# An Antibody Fv Against a Bacterial Hsp20-Family Protein: Interface Chemistry by Position

## The target and the starting design

The target is an Hsp20/alpha crystallin family protein from Gammaproteobacteria; the sequence used may be one domain of it. Proteins of this family are widely known as small heat-shock chaperones. The binder is an antibody Fv, a heavy-chain and a light-chain variable domain. Residues are numbered sequentially along each chain, not by an antibody numbering scheme.

Target sequence: MATRKIDKNDWQHYFDHLSSVMPTFLTEIEVAGLDIGDQVEGEWVPLTGISYDPNDDVLTVEIDNGKVLHNIRNPQEVVVDEDDAGLHSIEVKCGYGHLHILKLKTPLDLPPAK

Starting binder, heavy-chain then light-chain: VH: EVQLQQSGPELVKPGASVKISCKASGYTFTSDIINWVKQSHGKSLEWIGDILTSIGLTSYNQKFKARATLTVDKSSSTAYMELRSLTSEDSAVYYCVKNGKEDGYYHGMDVWGTGTTVTVSS VL: DIVMTQSPASLAVSLGQRATISCRASKSAPPPSTKRWHWYQQKPGQPPKLLIYLVSKLQSGVPVRFSGSGSGTDFTLNIHPVEEEDVATYYCQHDFRAIATFGSGTKLEIK

The two are predicted to dock like this:
């Protein structure tokens, strides 16, 4: 597995593409801060979309067709963990010092970089 | 002034492949979205897919996903579309198209290429 | 999948009058994609040209007689007053999560 930082200029289209290939995926959401606490460790929730709005500087994680929306404001860094099987996790560091980790239950197969 | 210059017309046989080029002039690709659009004679526009030029990330219309490959050469600011297993229904004009960007936000397809006519005949 | 219906297929309008072209989606996209609707003009033998982006924003160099509006699932392009140079085919386009879809087109003619 290798980690890769996604350039901020690419976030909008990267997440739009990611959302286009994940009609429904189960994910485990981990927060390394205090935003959502330790609700249920190991629980998989249906990830239905991720988007980045550069005008508002907000990354939105959509769960269960919009029943839950997590807004990550002023994201500073996006790092993905991927290998030959695909994308395994997405880490977002927000401007408030929190680390938001989205682990994918099934790796998402994306086109190779370069 | 930004322009997208496409390769010339192609005449090919059924079952063959075609690779169309799309070269940017007046600027260099950085973080750009290049789309490919098909238009058969007298018919509507059909989106094939796009490529994010900075990292080569591709999105495809499912209709074309098995037969189309989008690539980019950043050093020459040239995008490519390869379409395989051609049939007569693939005879069309193919456009490359760049999305516009306002305050960091990609929007409509604002710079259209010159178009490449592909004719598939026996 | 969002299915788009563009109407009418053809439209004949007198010079100086108003032309109205409609585009309807089968369902509304969720925010922030609710406003990702664009309009294009295509004259014979030419590539399409962007007129309106993000529902109502006018592309640079496009005359102010072109305007766009709409919300939810219903979007319109208005041309007022219609001039001879407006004879063309017009397309709406929506994009959602990197997937773009074009309307079927509307031919505008001067009667």
């Amino acid at each position: 597995m290798a980690t890769r930082k996604i350039d901020k200029n690419d976030w909008q289209h990267y997440f739009d593409h990611l959302s286009s290939v994940m009609p429904t995926f189960l994910t485990e959401i981990e927060v390394a801060g205090l935003d959502i606490g330790d609700q249920v460790e190991g629980e998989w929730v249906p990830l239905t979309g991720i988007s980045y709005d550069p005008n508002d500087d907000v990354l939105t994680v959509e769960i269960d067709n919009g029943k839950v929306l997590h807004n990550i404001r002023n994201p500073q860094e996006v790092v993905v963990d991927e290998d030959d099987a695909g994308l395994h996790s997405i880490e977002v560091k927000c401007g408030y010092g929190h680390l938001h980790i989205l682990k994918l239950k099934t790796p998402l197969d994306l086109p190779p970089a370069k | 002034e930004v322009q997208l210059q496409q390769s010339g017309p192609e005449l090919v046989k059924p079952g063959a492949s075609v690779k169309i080029s799309c070269k940017a002039s007046g600027y260099t690709f950085t973080s750009d979205i290049i789309n490919w659009v098909k238009q058969s004679h007298g018919k509507s526009l059909e989106w094939i897919g796009d490529i994010l030029t900075s990292i080569g990330l591709t999105s495809y219309n499912q209709k074309f996903k098995a037969r189309a490959t989008l690539t980019v050469d950043k050093s020459s600011s040239t995008a490519y579309m390869e379409l395989r297993s051609l049939t007569s229904e693939d005879s069309a004009v193919y456009y490359c198209v760049k999305n516009g960007k306002e305050d960091g936000y990609y929007h409509g397809m604002d710079v259209w290429g010159t178009g490449t006519t592909v004719t598939v005949s026996s | 999948d969002i299915v788009m219906t563009q109407s009418p297929a053809s439209l004949a309008v007198s010079l100086g009058q108003r032309a109205t072209i409609s585009c309807r989606a089968s369902k509304s996209a969720p925010p922030p994609s609710t406003k990702r609707w664009h309009w294009y003009q295509q004259k014979p033998g030419q590539p399409p040209k962007l007129l309106i982006y993000l529902v109502s924003k006018l592309q640079s160099g496009v005359p102010v007689r072109f305007s766009g509006s709409g919300s939810g699932t219903d979007f319109t392009l208005n041309i007022h007053p219609v001039e001879e140079e407006d004879v063309a085919t017009y397309y709406c386009q929506h994009d959602f999560r990197a997937i773009a879809t074009f309307g079927s087109g509307t031919k505008l003619e001067i009667k």

Every structure and every binding effect described here is computed from predicted models; none has been measured.

In the starting model, the binder sits mainly on target helix residues N9 to H17, and reaches S19 and S20, nearby strands and a few loops. The heavy-chain covers much of the helix. In CDR-H1, S31 hydrogen-bonds to D10 and to the backbone of N9, while I33 packs on H13. In CDR-H2, D50 hydrogen-bonds to H13, S54 to D10 and S59 to H17, with L52 and L57 adding hydrophobic contact. In CDR-H3, Y105 packs on Q12 and P54, and Y106 packs on Q12 and bonds to it through its own backbone.

The light-chain covers the other side. R97 in CDR-L3 forms a salt bridge with target E62, hydrogen-bonds to the backbone of T48 and packs on S19 and S20. Beside it, A98 packs on D16 and H17, and I99 on S20. In CDR-L1, P32 packs on S51. Each trial below changes the running best, which at the outset is this design.

## Light-chain CDR-L1 and CDR-L3, facing D16, S20 and E62

Trial 1 makes the mutation S33Y in light-chain CDR-L1. Given S33Y, the model would expect binding that is improved. The original S33 makes no lasting contact with the target. Its replacement, Y33, hydrogen-bonds to target D16 and packs on D16 and S51. A likely reason is that tyrosine brings both an aromatic ring and a polar hydroxyl to a position where serine is too short to contribute. Elsewhere, heavy-chain Y105 gains packing on N55, while light-chain A98 loses its packing on H17. S33Y is carried forward.

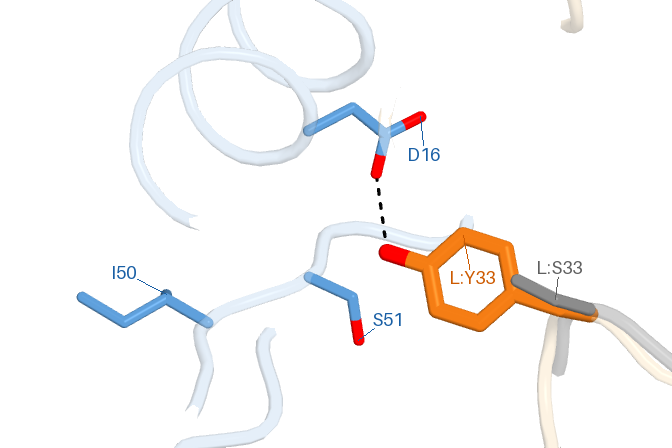
Close-up of light-chain S33Y with target residues D16, I50 and S51; the old side chain is gray, the new one orange and the target's residues blue. Throughout, dashed lines are the polar contacts of just the one model drawn; the text follows the consensus of the predictions, so the two can differ.

Trial 2 makes the mutation R97Y in light-chain CDR-L3. The R97Y variant's affinity for the target is estimated to be far lower than that of the running best. R97 is the residue that pairs with target E62, bonds to the backbone of T48 and packs on S19 and S20. With Y97 the model settles on no reliable placement, so no replacement contacts can be read. The inferred problem is charge: tyrosine is neutral and cannot form the salt bridge with E62. The running best keeps R97.

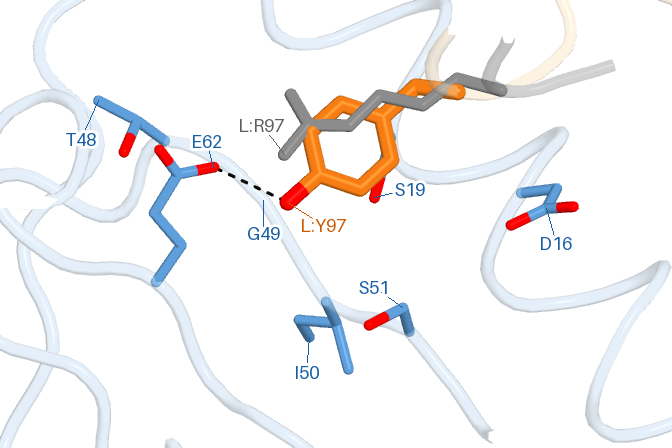
Close-up of light-chain R97Y with target residues D16, S19, T48, G49, I50, S51 and E62.

Trial 3 makes the mutation A98Y, one residue further along CDR-L3. If the binder takes on A98Y, its engagement with the target will likely be severely impaired. In the running best, the small A98 side chain packs on target D16. The model of the Y98 variant is too uncertain to show what the new side chain would touch. Size offers a plausible explanation, since a large aromatic ring may not fit where a methyl group sits against the helix. A98 stays.

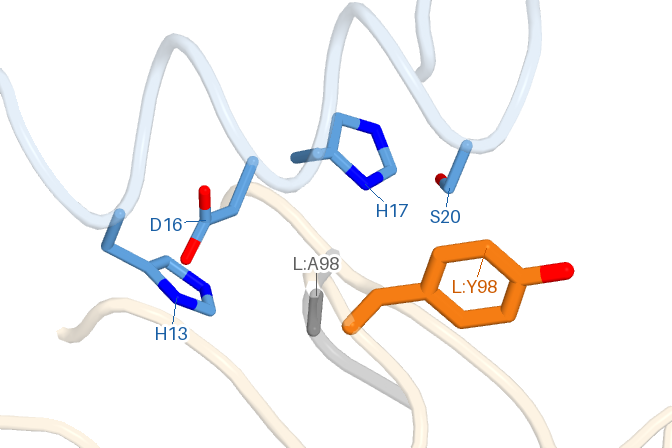
Close-up of light-chain A98Y with target residues H13, D16, H17 and S20.

## Both chains together, then H13 and S20

Trial 4 combines three mutations, heavy-chain S31D/Y105E and light-chain P32S. One would expect the S31D/Y105E/P32S variant, compared with the running best, to bind the target far more weakly. Heavy-chain S31 hydrogen-bonds to D10 and to the backbone of N9; D31 keeps only packing on N9. Heavy-chain Y105 packs on Q12, P54 and N55; E105 keeps P54 and hydrogen-bonds to N55, but loses Q12. Light-chain P32 packs on S51 and D53, whereas S32 hydrogen-bonds to S51. Heavy-chain Y106 also loses its packing on Q12. One possible contributor is repulsion between the acidic D31 and target D10, but the trial cannot divide the predicted loss among the three mutations. None is kept.

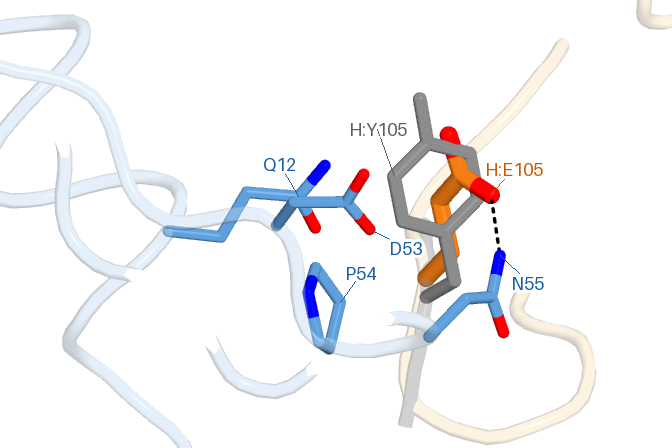
Close-up of heavy-chain Y105E, one of the trial's three mutations, with target residues Q12, D53, P54 and N55.

Trial 5 makes the mutation D50Y in heavy-chain CDR-H2. Given D50Y, the model would expect binding that is greatly diminished. D50 hydrogen-bonds to target H13. For Y50 the predicted arrangement is not dependable, so its contacts remain unknown. An inference consistent with this is that the position suits a compact, acidic partner for histidine better than a bulky, neutral ring. D50 remains in the running best.

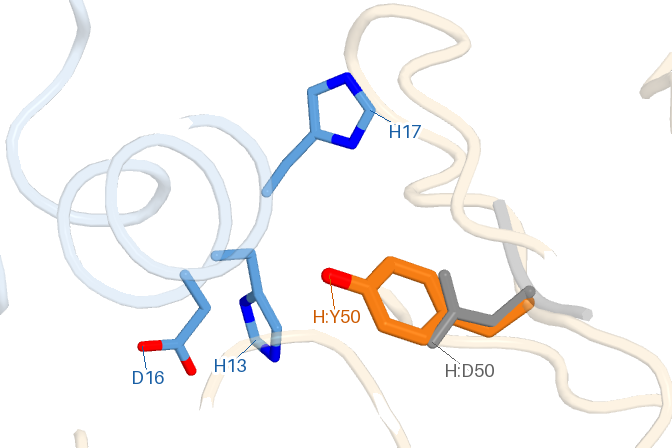
Close-up of heavy-chain D50Y with target residues H13, D16 and H17.

Trial 6 makes the mutation I99L in light-chain CDR-L3. The I99L variant's affinity for the target is estimated to be close to that of the running best. I99 packs on target S20, while L99 makes only slight contact with it. Isoleucine and leucine are similar in size and equally nonpolar, which probably explains why the exchange matters so little. The running best retains I99.

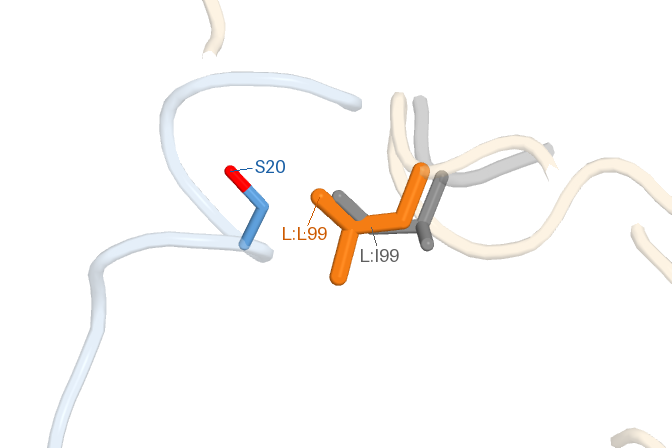
Close-up of light-chain I99L with target residue S20.

## Heavy-chain CDR-H3, over N9 and Q12

Trial 7 makes the mutation Y106T in heavy-chain CDR-H3. If the binder takes on Y106T, its engagement with the target will likely be preserved. The Y106 side chain packs on target Q12 and hydrogen-bonds to the backbone of N9, and both contacts disappear with T106. What survives is the hydrogen bond to Q12 made by the binder residue's own backbone. This suggests that the backbone contact matters more here than the side chain. Y106 stays in place.

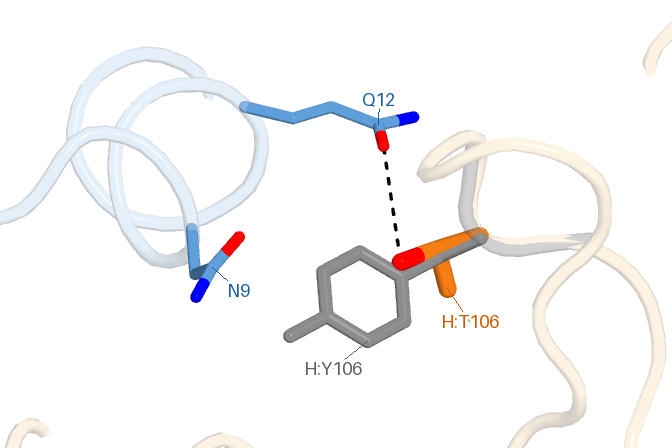
Close-up of heavy-chain Y106T with target residues N9 and Q12.

Trial 8 makes the mutation K101R, also in heavy-chain CDR-H3. One would expect the K101R variant, compared with the running best, to bind the target more tightly. K101 makes only marginal contact with target N9, whereas R101 hydrogen-bonds to that residue's backbone. Both side chains are positively charged, so the inferred advantage lies in arginine's greater capacity for hydrogen bonding. K101R joins light-chain S33Y in the running best.

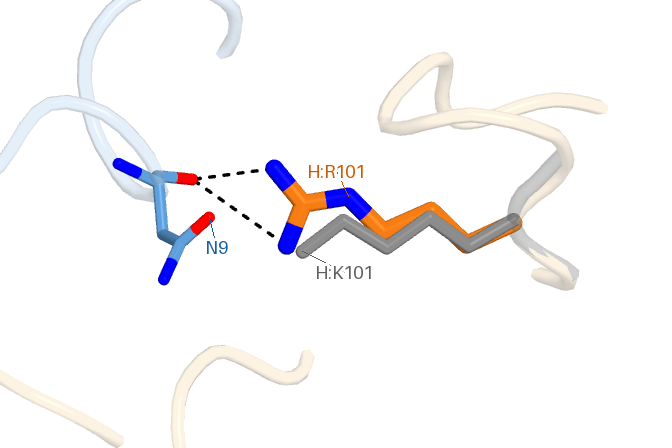
Close-up of heavy-chain K101R with target residue N9.

Trial 9 returns to position 106 with the heavy-chain mutation Y106E. Given Y106E, the model would expect binding that is essentially unaltered. Y106 packs on Q12 and bonds to it through its backbone. E106 keeps the backbone bond, loses the packing and adds a hydrogen bond to H13, but its negative charge lies close to target D16. The new bond and the unfavorable charge may roughly offset each other. The running best continues with Y106.

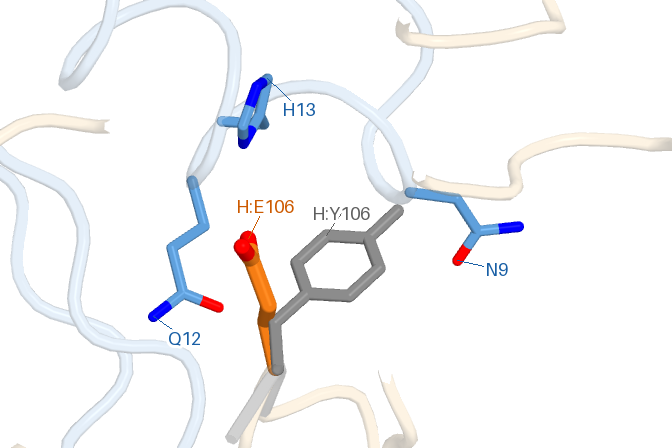
Close-up of heavy-chain Y106E with target residues N9, Q12 and H13.

## Heavy-chain CDR-H1 and position 101, near H13 and N9

Trial 10 makes the mutation I33F in heavy-chain CDR-H1. The I33F variant's affinity for the target is estimated to be far lower than that of the running best. I33 packs on target H13. The model gives no trustworthy position for F33, so the cause cannot be read from contacts. Both residues are nonpolar, which makes the larger size of phenylalanine the more likely difficulty. I33 is retained.

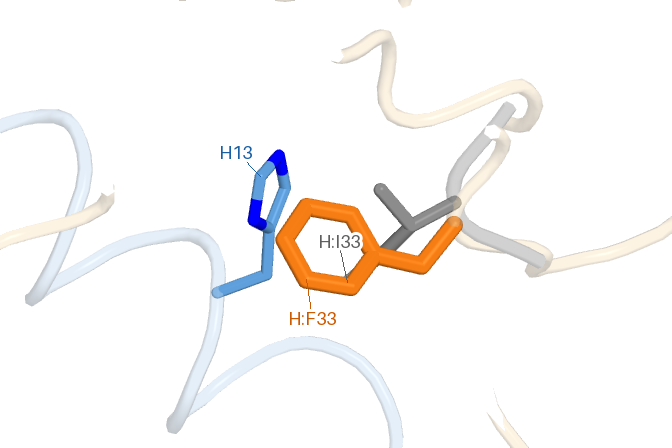
Close-up of heavy-chain I33F with target residue H13.

Trial 11 makes the mutation R101H in heavy-chain CDR-H3. If the binder takes on R101H, its engagement with the target will likely be strongly impaired. R101 hydrogen-bonds to the backbone of N9, and H101 makes no lasting contact with the target. Histidine is shorter than arginine and usually carries less positive charge, either of which could contribute. The earlier K101, also long and charged, was predicted to be weaker than R101 by a smaller margin. R101 stays.

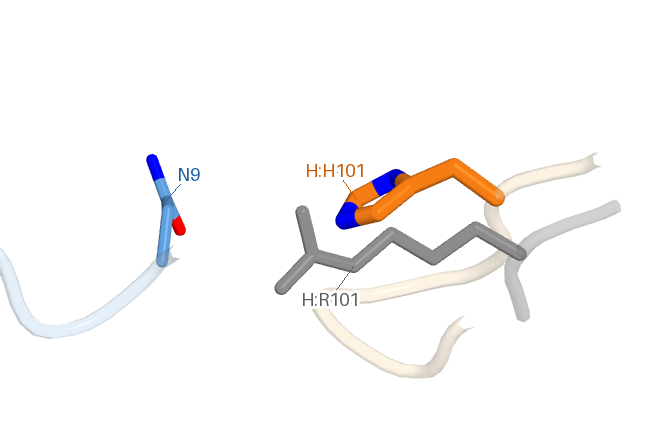
Close-up of heavy-chain R101H with target residue N9.

## Light-chain Y33 and heavy-chain S59, at D16 and H17

Trial 12 makes the mutation Y33F in light-chain CDR-L1. One would expect the Y33F variant, compared with the running best, to bind the target more weakly. Y33 both packs on target D16 and hydrogen-bonds to it; F33 keeps the packing alone. The missing hydroxyl is the probable reason. Two gains elsewhere, heavy-chain Y105 packing on D53 and a salt bridge between light-chain R36 and D16, do not make up the predicted difference. Y33 is kept.

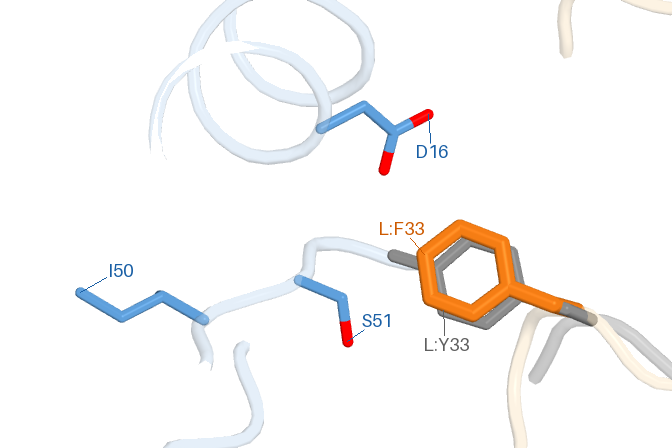
Close-up of light-chain Y33F with target residues D16, I50 and S51.

Trial 13 makes the mutation S59D in heavy-chain CDR-H2. Given S59D, the model would expect binding that is greatly diminished. S59 hydrogen-bonds to target H17, but the D59 variant has no reliably predicted pose. The available contacts do not explain the result, particularly as an acidic side chain near a histidine might have seemed acceptable. S59 remains.

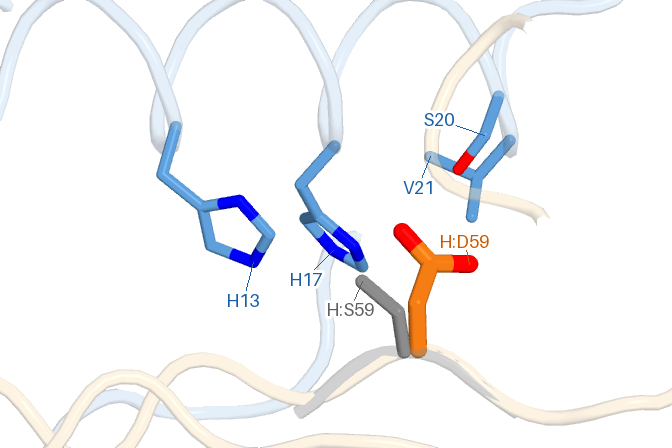
Close-up of heavy-chain S59D, with the variant laid onto the earlier design's pose, and target residues H13, H17, S20 and V21.

## Heavy-chain CDR-H2 and light-chain CDR-L1 together

Trial 14 combines heavy-chain I55L/T58V with light-chain P32Y. The I55L/T58V/P32Y variant's affinity for the target is estimated to be higher than that of the running best. Heavy-chain I55 only grazes its target neighbors, while L55 packs on D10. Heavy-chain T58 bonds to H17 through its backbone; V58 loses that bond and makes only slight contact with H17 and P111. Light-chain P32 packs on S51, whereas Y32 packs on T60 and hydrogen-bonds to E62. Light-chain R36 also gains a salt bridge with D16. The new polar and charged contacts may outweigh the lost backbone bond, but the mutations were made together and their separate effects are unknown. All three are carried forward.

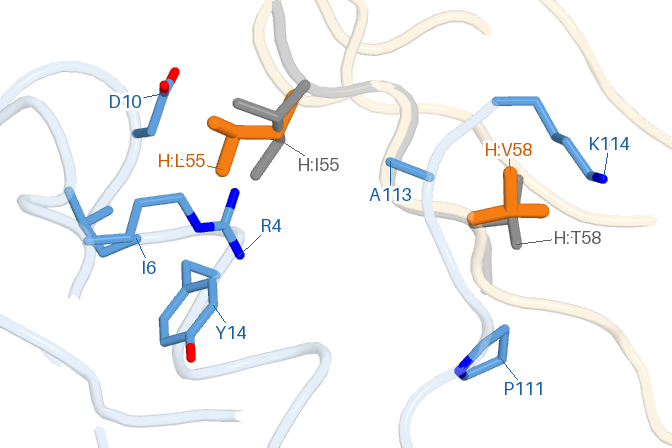
Close-up of heavy-chain I55L and T58V with target residues R4, I6, D10, Y14, P111, A113 and K114.

## The final design

The overall best is the design from trial 14. It carries heavy-chain I55L/T58V/K101R and light-chain P32Y/S33Y, and its predicted binding is far better than that of the starting design.

Final binder, heavy-chain then light-chain: VH: EVQLQQSGPELVKPGASVKISCKASGYTFTSDIINWVKQSHGKSLEWIGDILTSLGLVSYNQKFKARATLTVDKSSSTAYMELRSLTSEDSAVYYCVKNGREDGYYHGMDVWGTGTTVTVSS VL: DIVMTQSPASLAVSLGQRATISCRASKSAPPYYTKRWHWYQQKPGQPPKLLIYLVSKLQSGVPVRFSGSGSGTDFTLNIHPVEEEDVATYYCQHDFRAIATFGSGTKLEIK

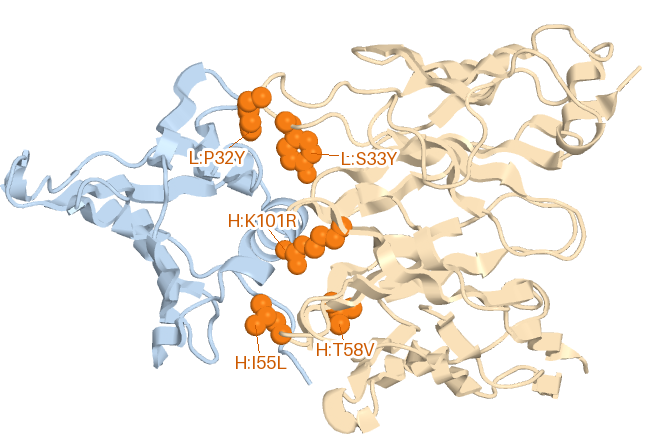
The whole final complex, with the target pale blue, the binder pale orange and the side chains that differ from the start shown as orange spheres.

## What this target wants from a binder

On the light-chain side, the predictions favor arginine at position 97, where it meets E62, and a small residue at 98, against D16. They favor tyrosine at 33, which combines packing with a hydrogen bond to D16; phenylalanine supplies only the packing. Position 99 accepts either isoleucine or leucine. Tyrosine at 32 is promising because it reaches E62, but it was tested only alongside other mutations.

On the heavy-chain side, the predictions favor aspartate at 50 and isoleucine at 33, both facing H13, and serine at 59, facing H17. Tyrosine at 50, phenylalanine at 33 and aspartate at 59 are best avoided. Position 101 favors arginine, which reaches the backbone of N9, over lysine and especially over histidine. Position 106 tolerates tyrosine, threonine or glutamate, all of which keep the backbone bond to Q12.

Some advice must stay tentative. Acidic residues at heavy-chain 31 and 105 appeared only in a combination with much weaker predicted binding, so caution is reasonable but neither is individually to blame. Leucine at 55 and valine at 58 likewise belong to a favorable set, not to separate proofs. Overall, the predictions favor well-matched polar and charged contacts along the N9 to H17 helix and at E62, with bulk added only where the surface has room for it.